The target is glutathione peroxidase from Comamonadaceae, possibly one domain of it.

Target sequence: MTNTTERPALPDHLSIDPRSPHHVAAVFEHDIGIRFNDKERMDVEEYCVSEGWIKVPAGKTVDRKGKPLLIKLKGKVEAFYR

Starting nanobody (both chains are numbered sequentially): QVQLQESGGGLVQAGGSLRLSCAASGSLSNILEMGWYRQAPGKQRELVAAIDRNGDLLYANSVKGRFTISRDNAANTVYLQMNSLKPEDTAVYYCNVWKRLSGLRAKNYWGQGTQVTVSS

Folding the sequences together gives this model.
């Protein structure tokens, strides 16, 4: 449980996957936005600002069996609270 | 948005078995993980078992080898087969869904819980 009235600082590296060592549950209580190369993306599942990448679903390759894969895209990353 | 209905709880003797079911309904897109948590009186809610969208399984050490989680994708239902039950497994068992809403925004959905009581 977060004990502050302020939103916690967004980490440099964050994953929505609860099994990831980069999962920080407290930040997901808030509305997080990601800009990639200066355009907001709504499909980001993991990011690292300092290394400059995001991971997103490989939507075009999702088969009928429902196994989405993540792909890493390198570029400028900005994370923020809306 | 997501409704979860558990069933299968009850009273059982030590060494016995139970099978829990959780049917999910409502807005079921973008589910990242489904699973079971439990909470005994005076204790914190703890993970029991989970299955993610890739089919990867995770078990708490205390239940590994005795409990099996499985999922029926067509029925949007997750099961917990509980074998070799012990009195320390006594708890309310909660179904959980971790669902992505948009971007990195996500939400836990919880069922109402089903009581499991293991007598010695």

All structures and outcomes here are computed predictions, and none has been confirmed by experiment.

Problem: With the starting nanobody as the baseline, what does N54Y in CDR2 do?

Solution: Computed binding is essentially unchanged, so the baseline stays. Asn54 only grazes the target's Lys67 and Pro68, whereas tyrosine lies against both and against Gly66. Covering more of this loop brings no evident benefit.

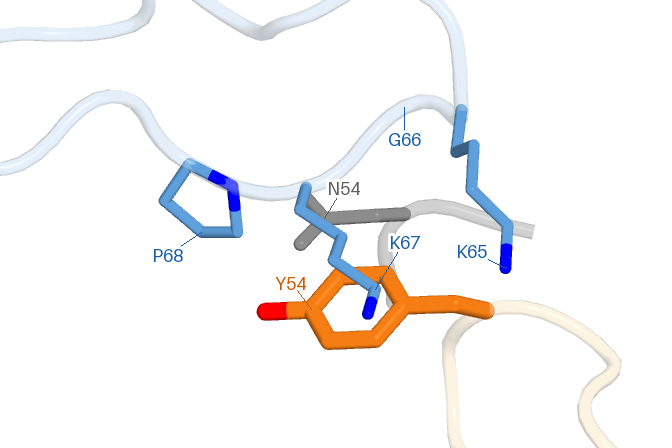
N54Y beside target Lys65, Gly66, Lys67 and Pro68, with the old side chain gray, the new one orange and the target's residues blue. Here and below, any dashes link polar atoms that lie close in one sampled model; the text counts only contacts that most of the models share.

Problem: How does the CDR2 substitution I51Y fare?

Solution: It is predicted to destabilize the complex and is dropped. Ile51 hardly reaches target Arg19, and the mutant cannot be placed reliably on the target. So slight a contact explains little, although a bulky ring might disturb the nanobody's own packing.

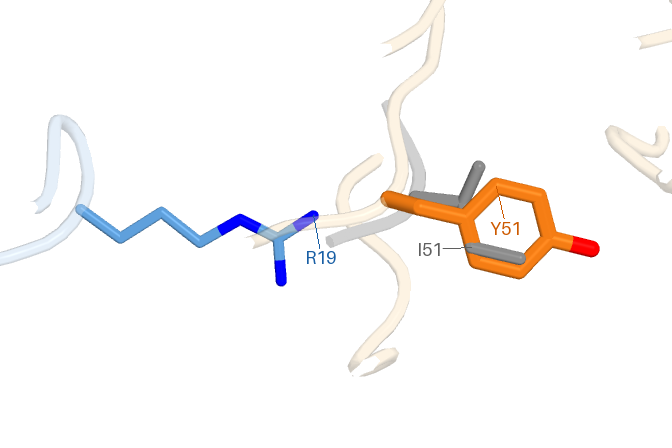
I51Y near target Arg19, with the mutant laid onto the baseline's pose.

Problem: What follows from L58V/L104P, in CDR2 and CDR3 respectively?

Solution: Computed binding goes down, and the baseline stays. Leu58 rests against target Arg19, while Leu104 fills a largely hydrophobic pocket formed by target Ile16, Phe28, Ile32, Ile34, Val44, Glu45 and Tyr47. The mutant has no well-defined binding mode. Proline is the likelier cause, being short and restricting the backbone, but the substitutions are not separated.

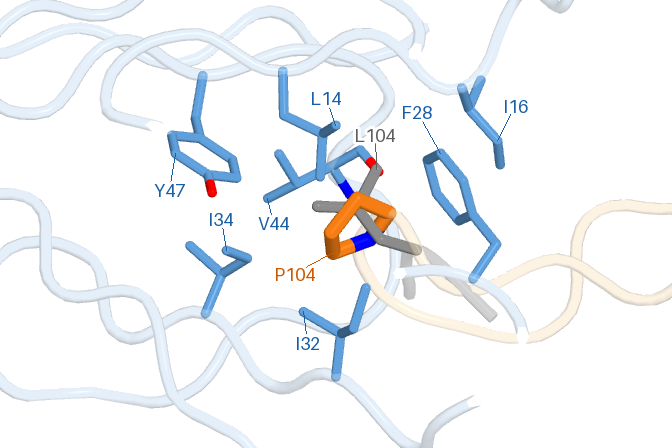
L104P among target Leu14, Ile16, Phe28, Ile32, Ile34, Val44 and Tyr47.

Problem: What happens when R53E reverses a charge in CDR2?

Solution: The mutant comes out behind in the prediction and is discarded. Arg53 forms a salt bridge with target Glu45 and leans on Pro68. Glutamate would replace that attraction with repulsion, which may be why its docking is uncertain.

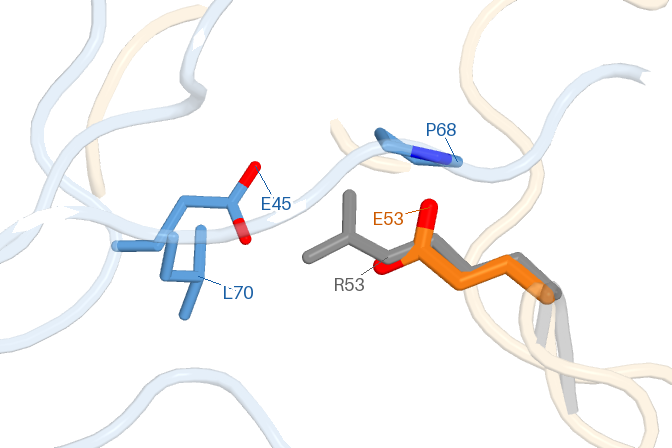
R53E near target Glu45, Pro68 and Leu70, with the mutant laid onto the baseline's pose.

Problem: How does A106Y in CDR3 affect the complex?

Solution: Computed binding goes down, so alanine stays. Ala106 sits against target Ile16, and with tyrosine the prediction finds no dependable arrangement. The space probably suits only a small residue.

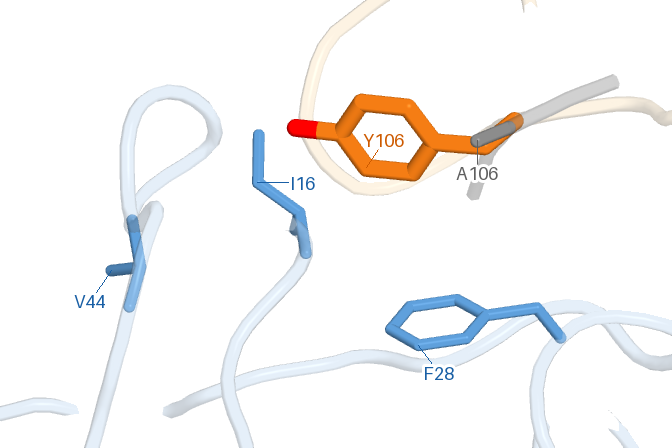
A106Y beside target Ile16, Phe28 and Val44.

Problem: What comes of N54Y/R105T, which changes CDR2 and CDR3?

Solution: The pair is predicted to destabilize the complex and is not kept. Arg105 touches target Asp31 and forms a salt bridge that threonine cannot make, and the mutant's placement is unreliable. Since N54Y alone is neutral, the cost seems to come from Thr105 in this background or from the combination.

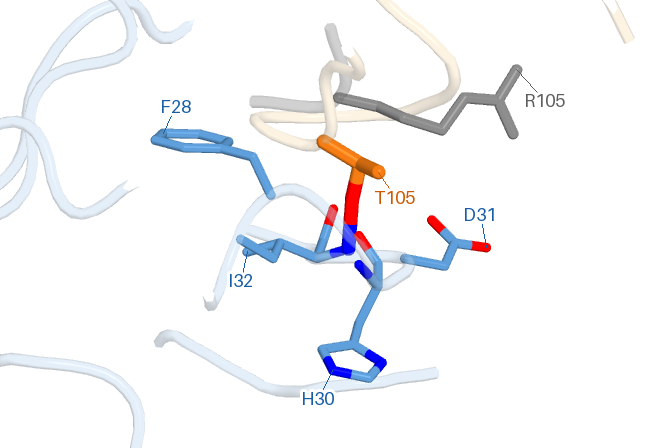
R105T near target Phe28, His30, Asp31 and Ile32.

Problem: How does L58P/R100L, in CDR2 and CDR3, compare with the baseline?

Solution: The two are about level in the prediction, so the baseline stays. Pro58 still meets target Arg19. Leu100 keeps contact with target Ile16 but gives up arginine's salt bridge to Glu45 and its hydrogen bond to the Asp43 backbone. The binder's Asp52 also loses target Arg19 and its Arg53 leaves target Pro68, while its Leu104 gains target Leu14. Hydrophobic contact may offset the polar losses.

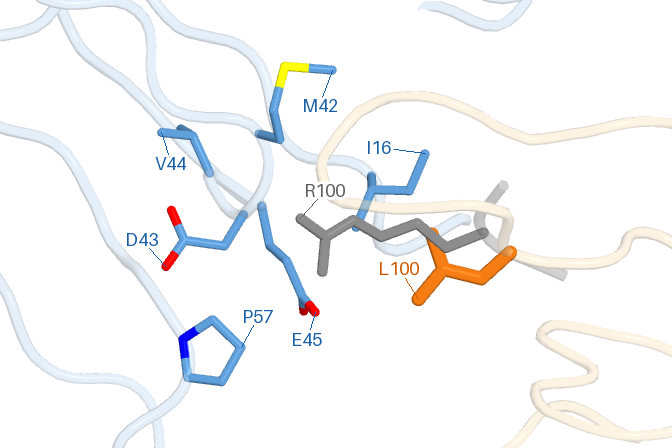
R100L near target Ile16, Met42, Asp43, Val44, Glu45 and Pro57.

Problem: What is the effect of R53W/R100M?

Solution: Computed binding goes down, and the mutant is set aside without a trustworthy pose. Both binder arginines form salt bridges with target Glu45, and neither replacement can. Given that leucine is tolerated at binder position 100, losing Arg53, or both charges together, is the more plausible cause.

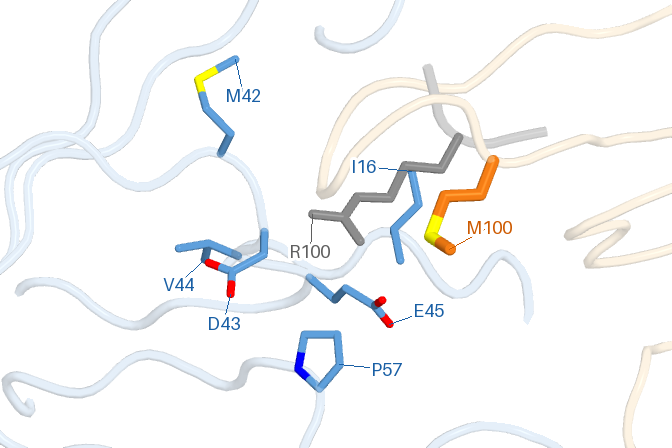
R100M near target Ile16, Met42, Asp43, Val44, Glu45 and Pro57.

Problem: How does D52N/S102E, in CDR2 and CDR3, turn out?

Solution: It comes out ahead in the prediction and becomes the baseline. Asn52 stays against target Arg19 without aspartate's salt bridge. Glu102 lies along target Met42, which serine only brushes, perhaps using the nonpolar part of its longer side chain. The gain comes even though the binder's Glu33 now sits near the like-charged target Asp17, and neither substitution can be credited alone.

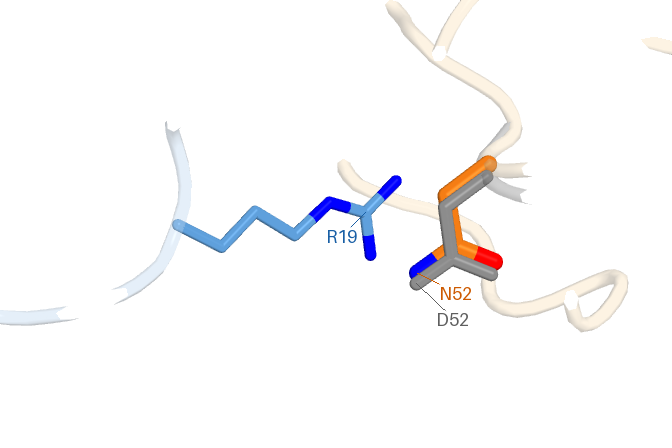
D52N beside target Arg19.

Problem: What does L32T/R105N, in CDR1 and CDR3, do to this baseline?

Solution: Computed binding goes down sharply, and the pair is rejected. Leu32 covers target Ile16, and Arg105 lies against target Asp31. Both replacements are shorter, and no clear binding mode emerges. Less hydrophobic cover for target Ile16 is a plausible reason, though either substitution could contribute.

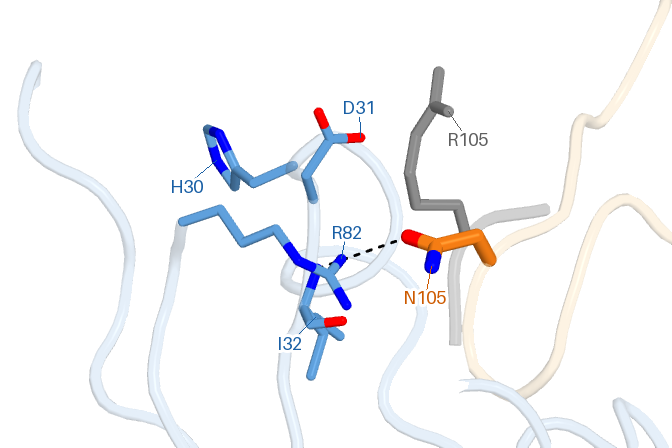
R105N near target His30, Asp31, Ile32 and Arg82.

Problem: What happens with R100Y in CDR3?

Solution: The substitution is predicted to destabilize the complex, so arginine stays. In this baseline, Arg100 hydrogen-bonds to the backbone of target Met42, Asp43 and Val44. Tyrosine still touches target Ile16 and Glu45, but of those bonds it keeps only the one to Val44, and the binder's Arg105 loses target Asp31. Since leucine is tolerated earlier, the rigid ring's fit may matter as much as the missing bonds.

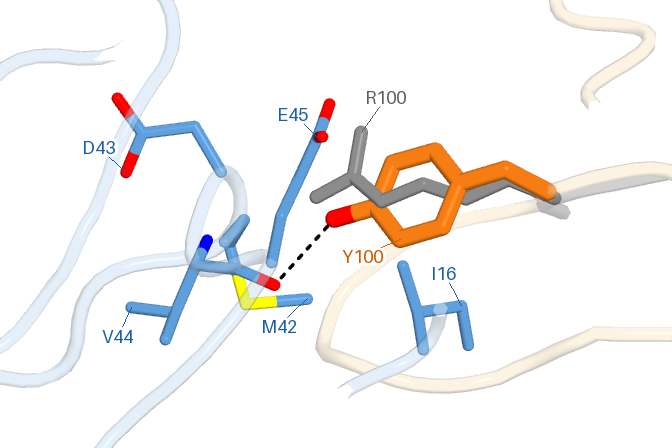
R100Y beside target Ile16, Met42, Asp43, Val44 and Glu45.

Problem: Where does D56L/R105Y, in CDR2 and CDR3, stand against the baseline?

Solution: Computed binding holds about steady, and the baseline is retained. Leu56 makes no lasting contact, losing Asp56's backbone hydrogen bond to target Arg19. The binder's Asn52 also leaves that arginine, although its framework Tyr37 gains a hydrogen bond to it. Tyr105 touches target His30 as well as Asp31, so gains and losses may cancel.

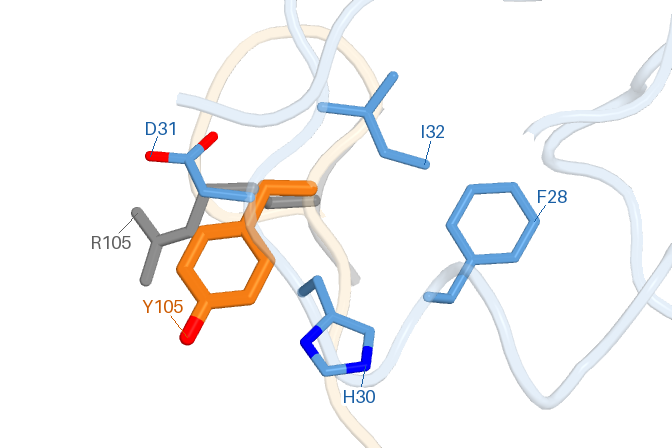
R105Y near target Phe28, His30, Asp31 and Ile32.

Problem: What results from L104M in CDR3?

Solution: Methionine is predicted to stabilize the complex, and this mutant becomes the baseline. It keeps leucine's contacts with target Phe28, Ile32, Ile34, Val44, Glu45 and Tyr47, and trades Ile16 for Leu14. Its longer, unbranched side chain probably adapts better to the pocket while remaining hydrophobic.

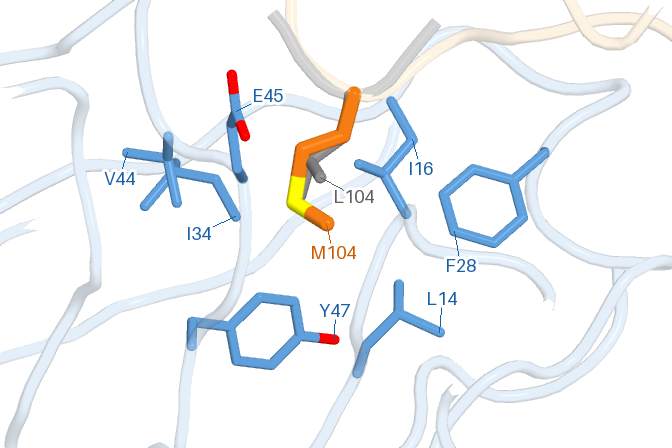
L104M among target Leu14, Ile16, Phe28, Ile34, Val44, Glu45 and Tyr47.

Problem: How does E33Y/W98S, in CDR1 and CDR3, perform?

Solution: It comes out far behind in the prediction and is discarded. Glu33 touches target Pro18 and forms a salt bridge with Arg19. Trp98 spreads over target Pro18, His23 and Phe28 and hydrogen-bonds to the Ile16 backbone. The mutant removes the charge and the broad indole surface together, which probably explains why it finds no settled position.

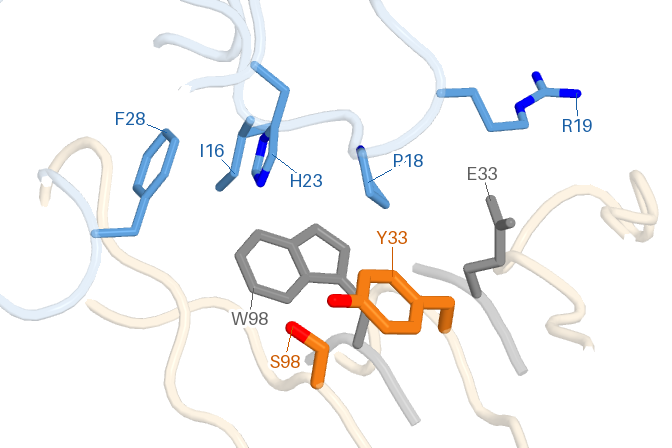
E33Y/W98S near target Ile16, Pro18, Arg19, His23 and Phe28.

Problem: What do the CDR3 substitutions R100Y/R105Y do together?

Solution: Computed binding goes down, leaving the baseline in place. Tyr100 keeps hydrogen bonds to the backbone of target Met42 and Val44 but loses the Glu45 salt bridge, while Tyr105 adds target His30. The binder's Glu102 approaches the like-charged target Asp31, and its Glu33 leaves target Pro18. New contacts from binder Gly103 to target Val44 and binder Met104 to target Ile16 apparently do not compensate. The result agrees with R100Y alone.

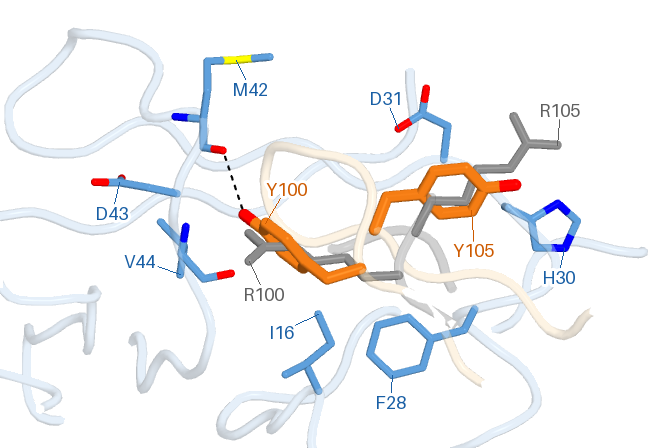
R100Y/R105Y near target Ile16, Phe28, His30, Asp31, Met42, Asp43 and Val44.

Problem: What is the outcome of E33Q/W98K?

Solution: The pair is predicted to destabilize the complex greatly and is not carried forward. The nanobody shifts, so that Lys98 touches target Glu29 and hydrogen-bonds to its backbone, while Gln33 only skims it. Their original contacts around target Pro18 and Arg19 vanish, as do those of binder Leu32 with target Ile16, binder Asn52 with target Arg19, and binder Arg53 with target Glu45. Glu33, Trp98 or both seem to hold the nanobody in position.

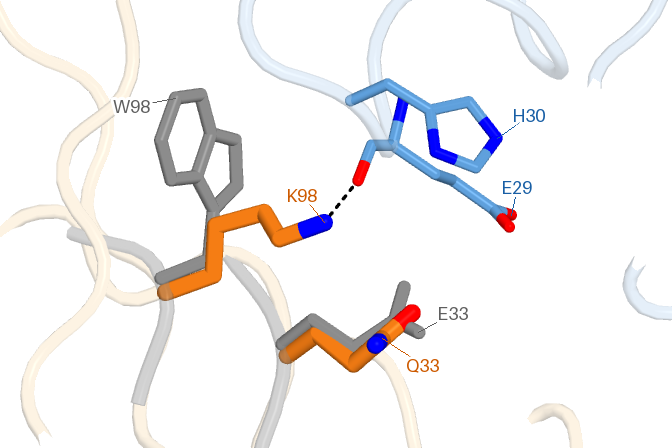
E33Q/W98K near target Glu29 and His30, with the baseline binder laid onto the mutant's pose.

Problem: What does L32K/E102K, in CDR1 and CDR3, produce?

Solution: Computed binding goes down steeply, and the baseline stays. Leu32 and Glu102 lie against target Ile16 and Met42 respectively, and the mutant's placement is uncertain. Burying a lysine charge against isoleucine would be costly. Both mutants that replace Leu32 do badly in the prediction, though each carries another substitution.

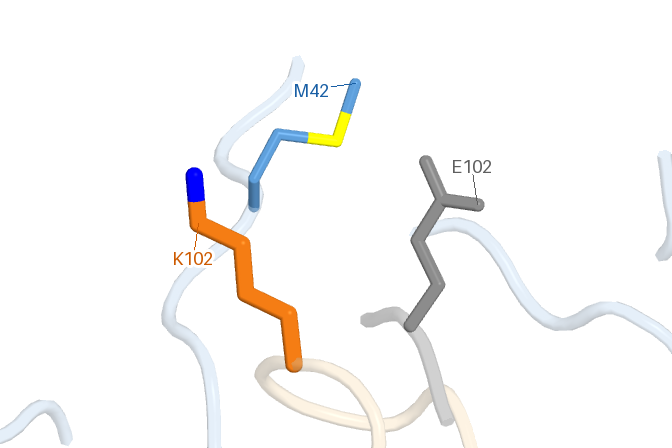
E102K beside target Met42.

Problem: How does R105T/A106G in CDR3 compare with the baseline?

Solution: It comes out far ahead in the prediction and is adopted. Thr105 keeps contact with target Asp31 and adds a hydrogen bond to the Ile32 backbone, while Gly106 only grazes target Ile16 and Phe28. Binder Trp98 gains packing against target Ile16, binder Gly103 a backbone hydrogen bond with target Val44, and binder Arg53 contact with target Pro68. Binder Arg100 loses its bond to target Val44, and binder Asp56 a salt bridge to target Lys67. Glycine may let the loop settle closer. Because R105T accompanies a loss in an earlier background, its value probably depends on context, and neither substitution is isolated.

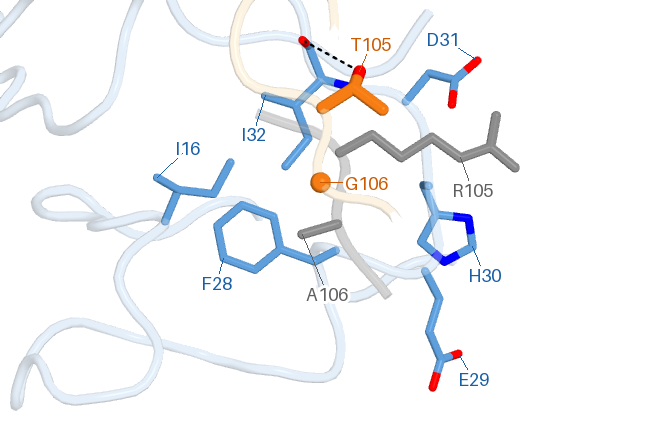
R105T/A106G near target Ile16, Phe28, Glu29, His30, Asp31 and Ile32.

The best design overall carries D52N/S102E/L104M/R105T/A106G. Its computed binding is far above that of the starting nanobody, and its interface is predicted with confidence.

Final sequence: QVQLQESGGGLVQAGGSLRLSCAASGSLSNILEMGWYRQAPGKQRELVAAINRNGDLLYANSVKGRFTISRDNAANTVYLQMNSLKPEDTAVYYCNVWKRLEGMTGKNYWGQGTQVTVSS

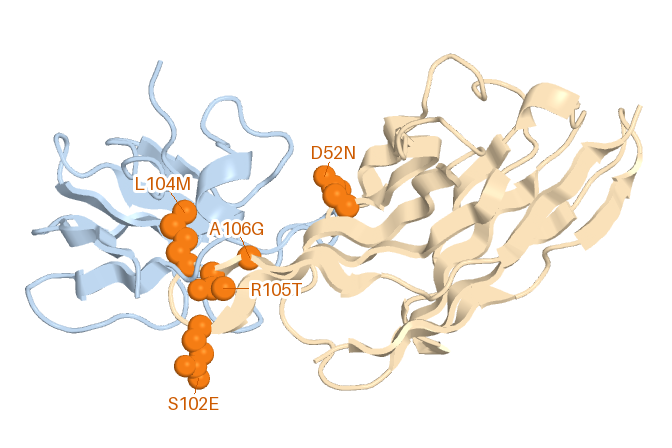
The final complex, with the target pale blue, the binder pale orange and the side chains that differ from the start as orange spheres.

Against this target, the predictions favor an interface centered on CDR3. Binder position 104 calls for a flexible hydrophobic side chain, with methionine ahead of leucine, in the pocket lined by target Leu14, Ile16, Phe28, Ile32, Ile34, Val44 and Tyr47. The neighboring binder residues Gly103, Met104 and Thr105 hydrogen-bond to the target backbone at Met42, Val44 and Ile32. Threonine with glycine is favored at binder positions 105 and 106, as is the pairing of Asn52 against target Arg19 with Glu102 against target Met42.

Around that core, the predictions favor keeping the binder's aromatic Trp98 over target Pro18, His23 and Phe28, its hydrophobic Leu32 on target Ile16, and its acidic Glu33 by target Arg19, although these are tested only in double mutants. The acidic target Glu45 is well served by binder Arg53 and Arg100, with Arg100 appearing more replaceable. Binder positions 54, 56 and 58 tolerate some change without predicted gain.

The predictions disfavor tyrosine at binder positions 51, 100 and 106 and a negative charge at 53. On the evidence of paired substitutions, they also argue against proline at 104, polar residues at 32, and replacing Glu33 and Trp98 together.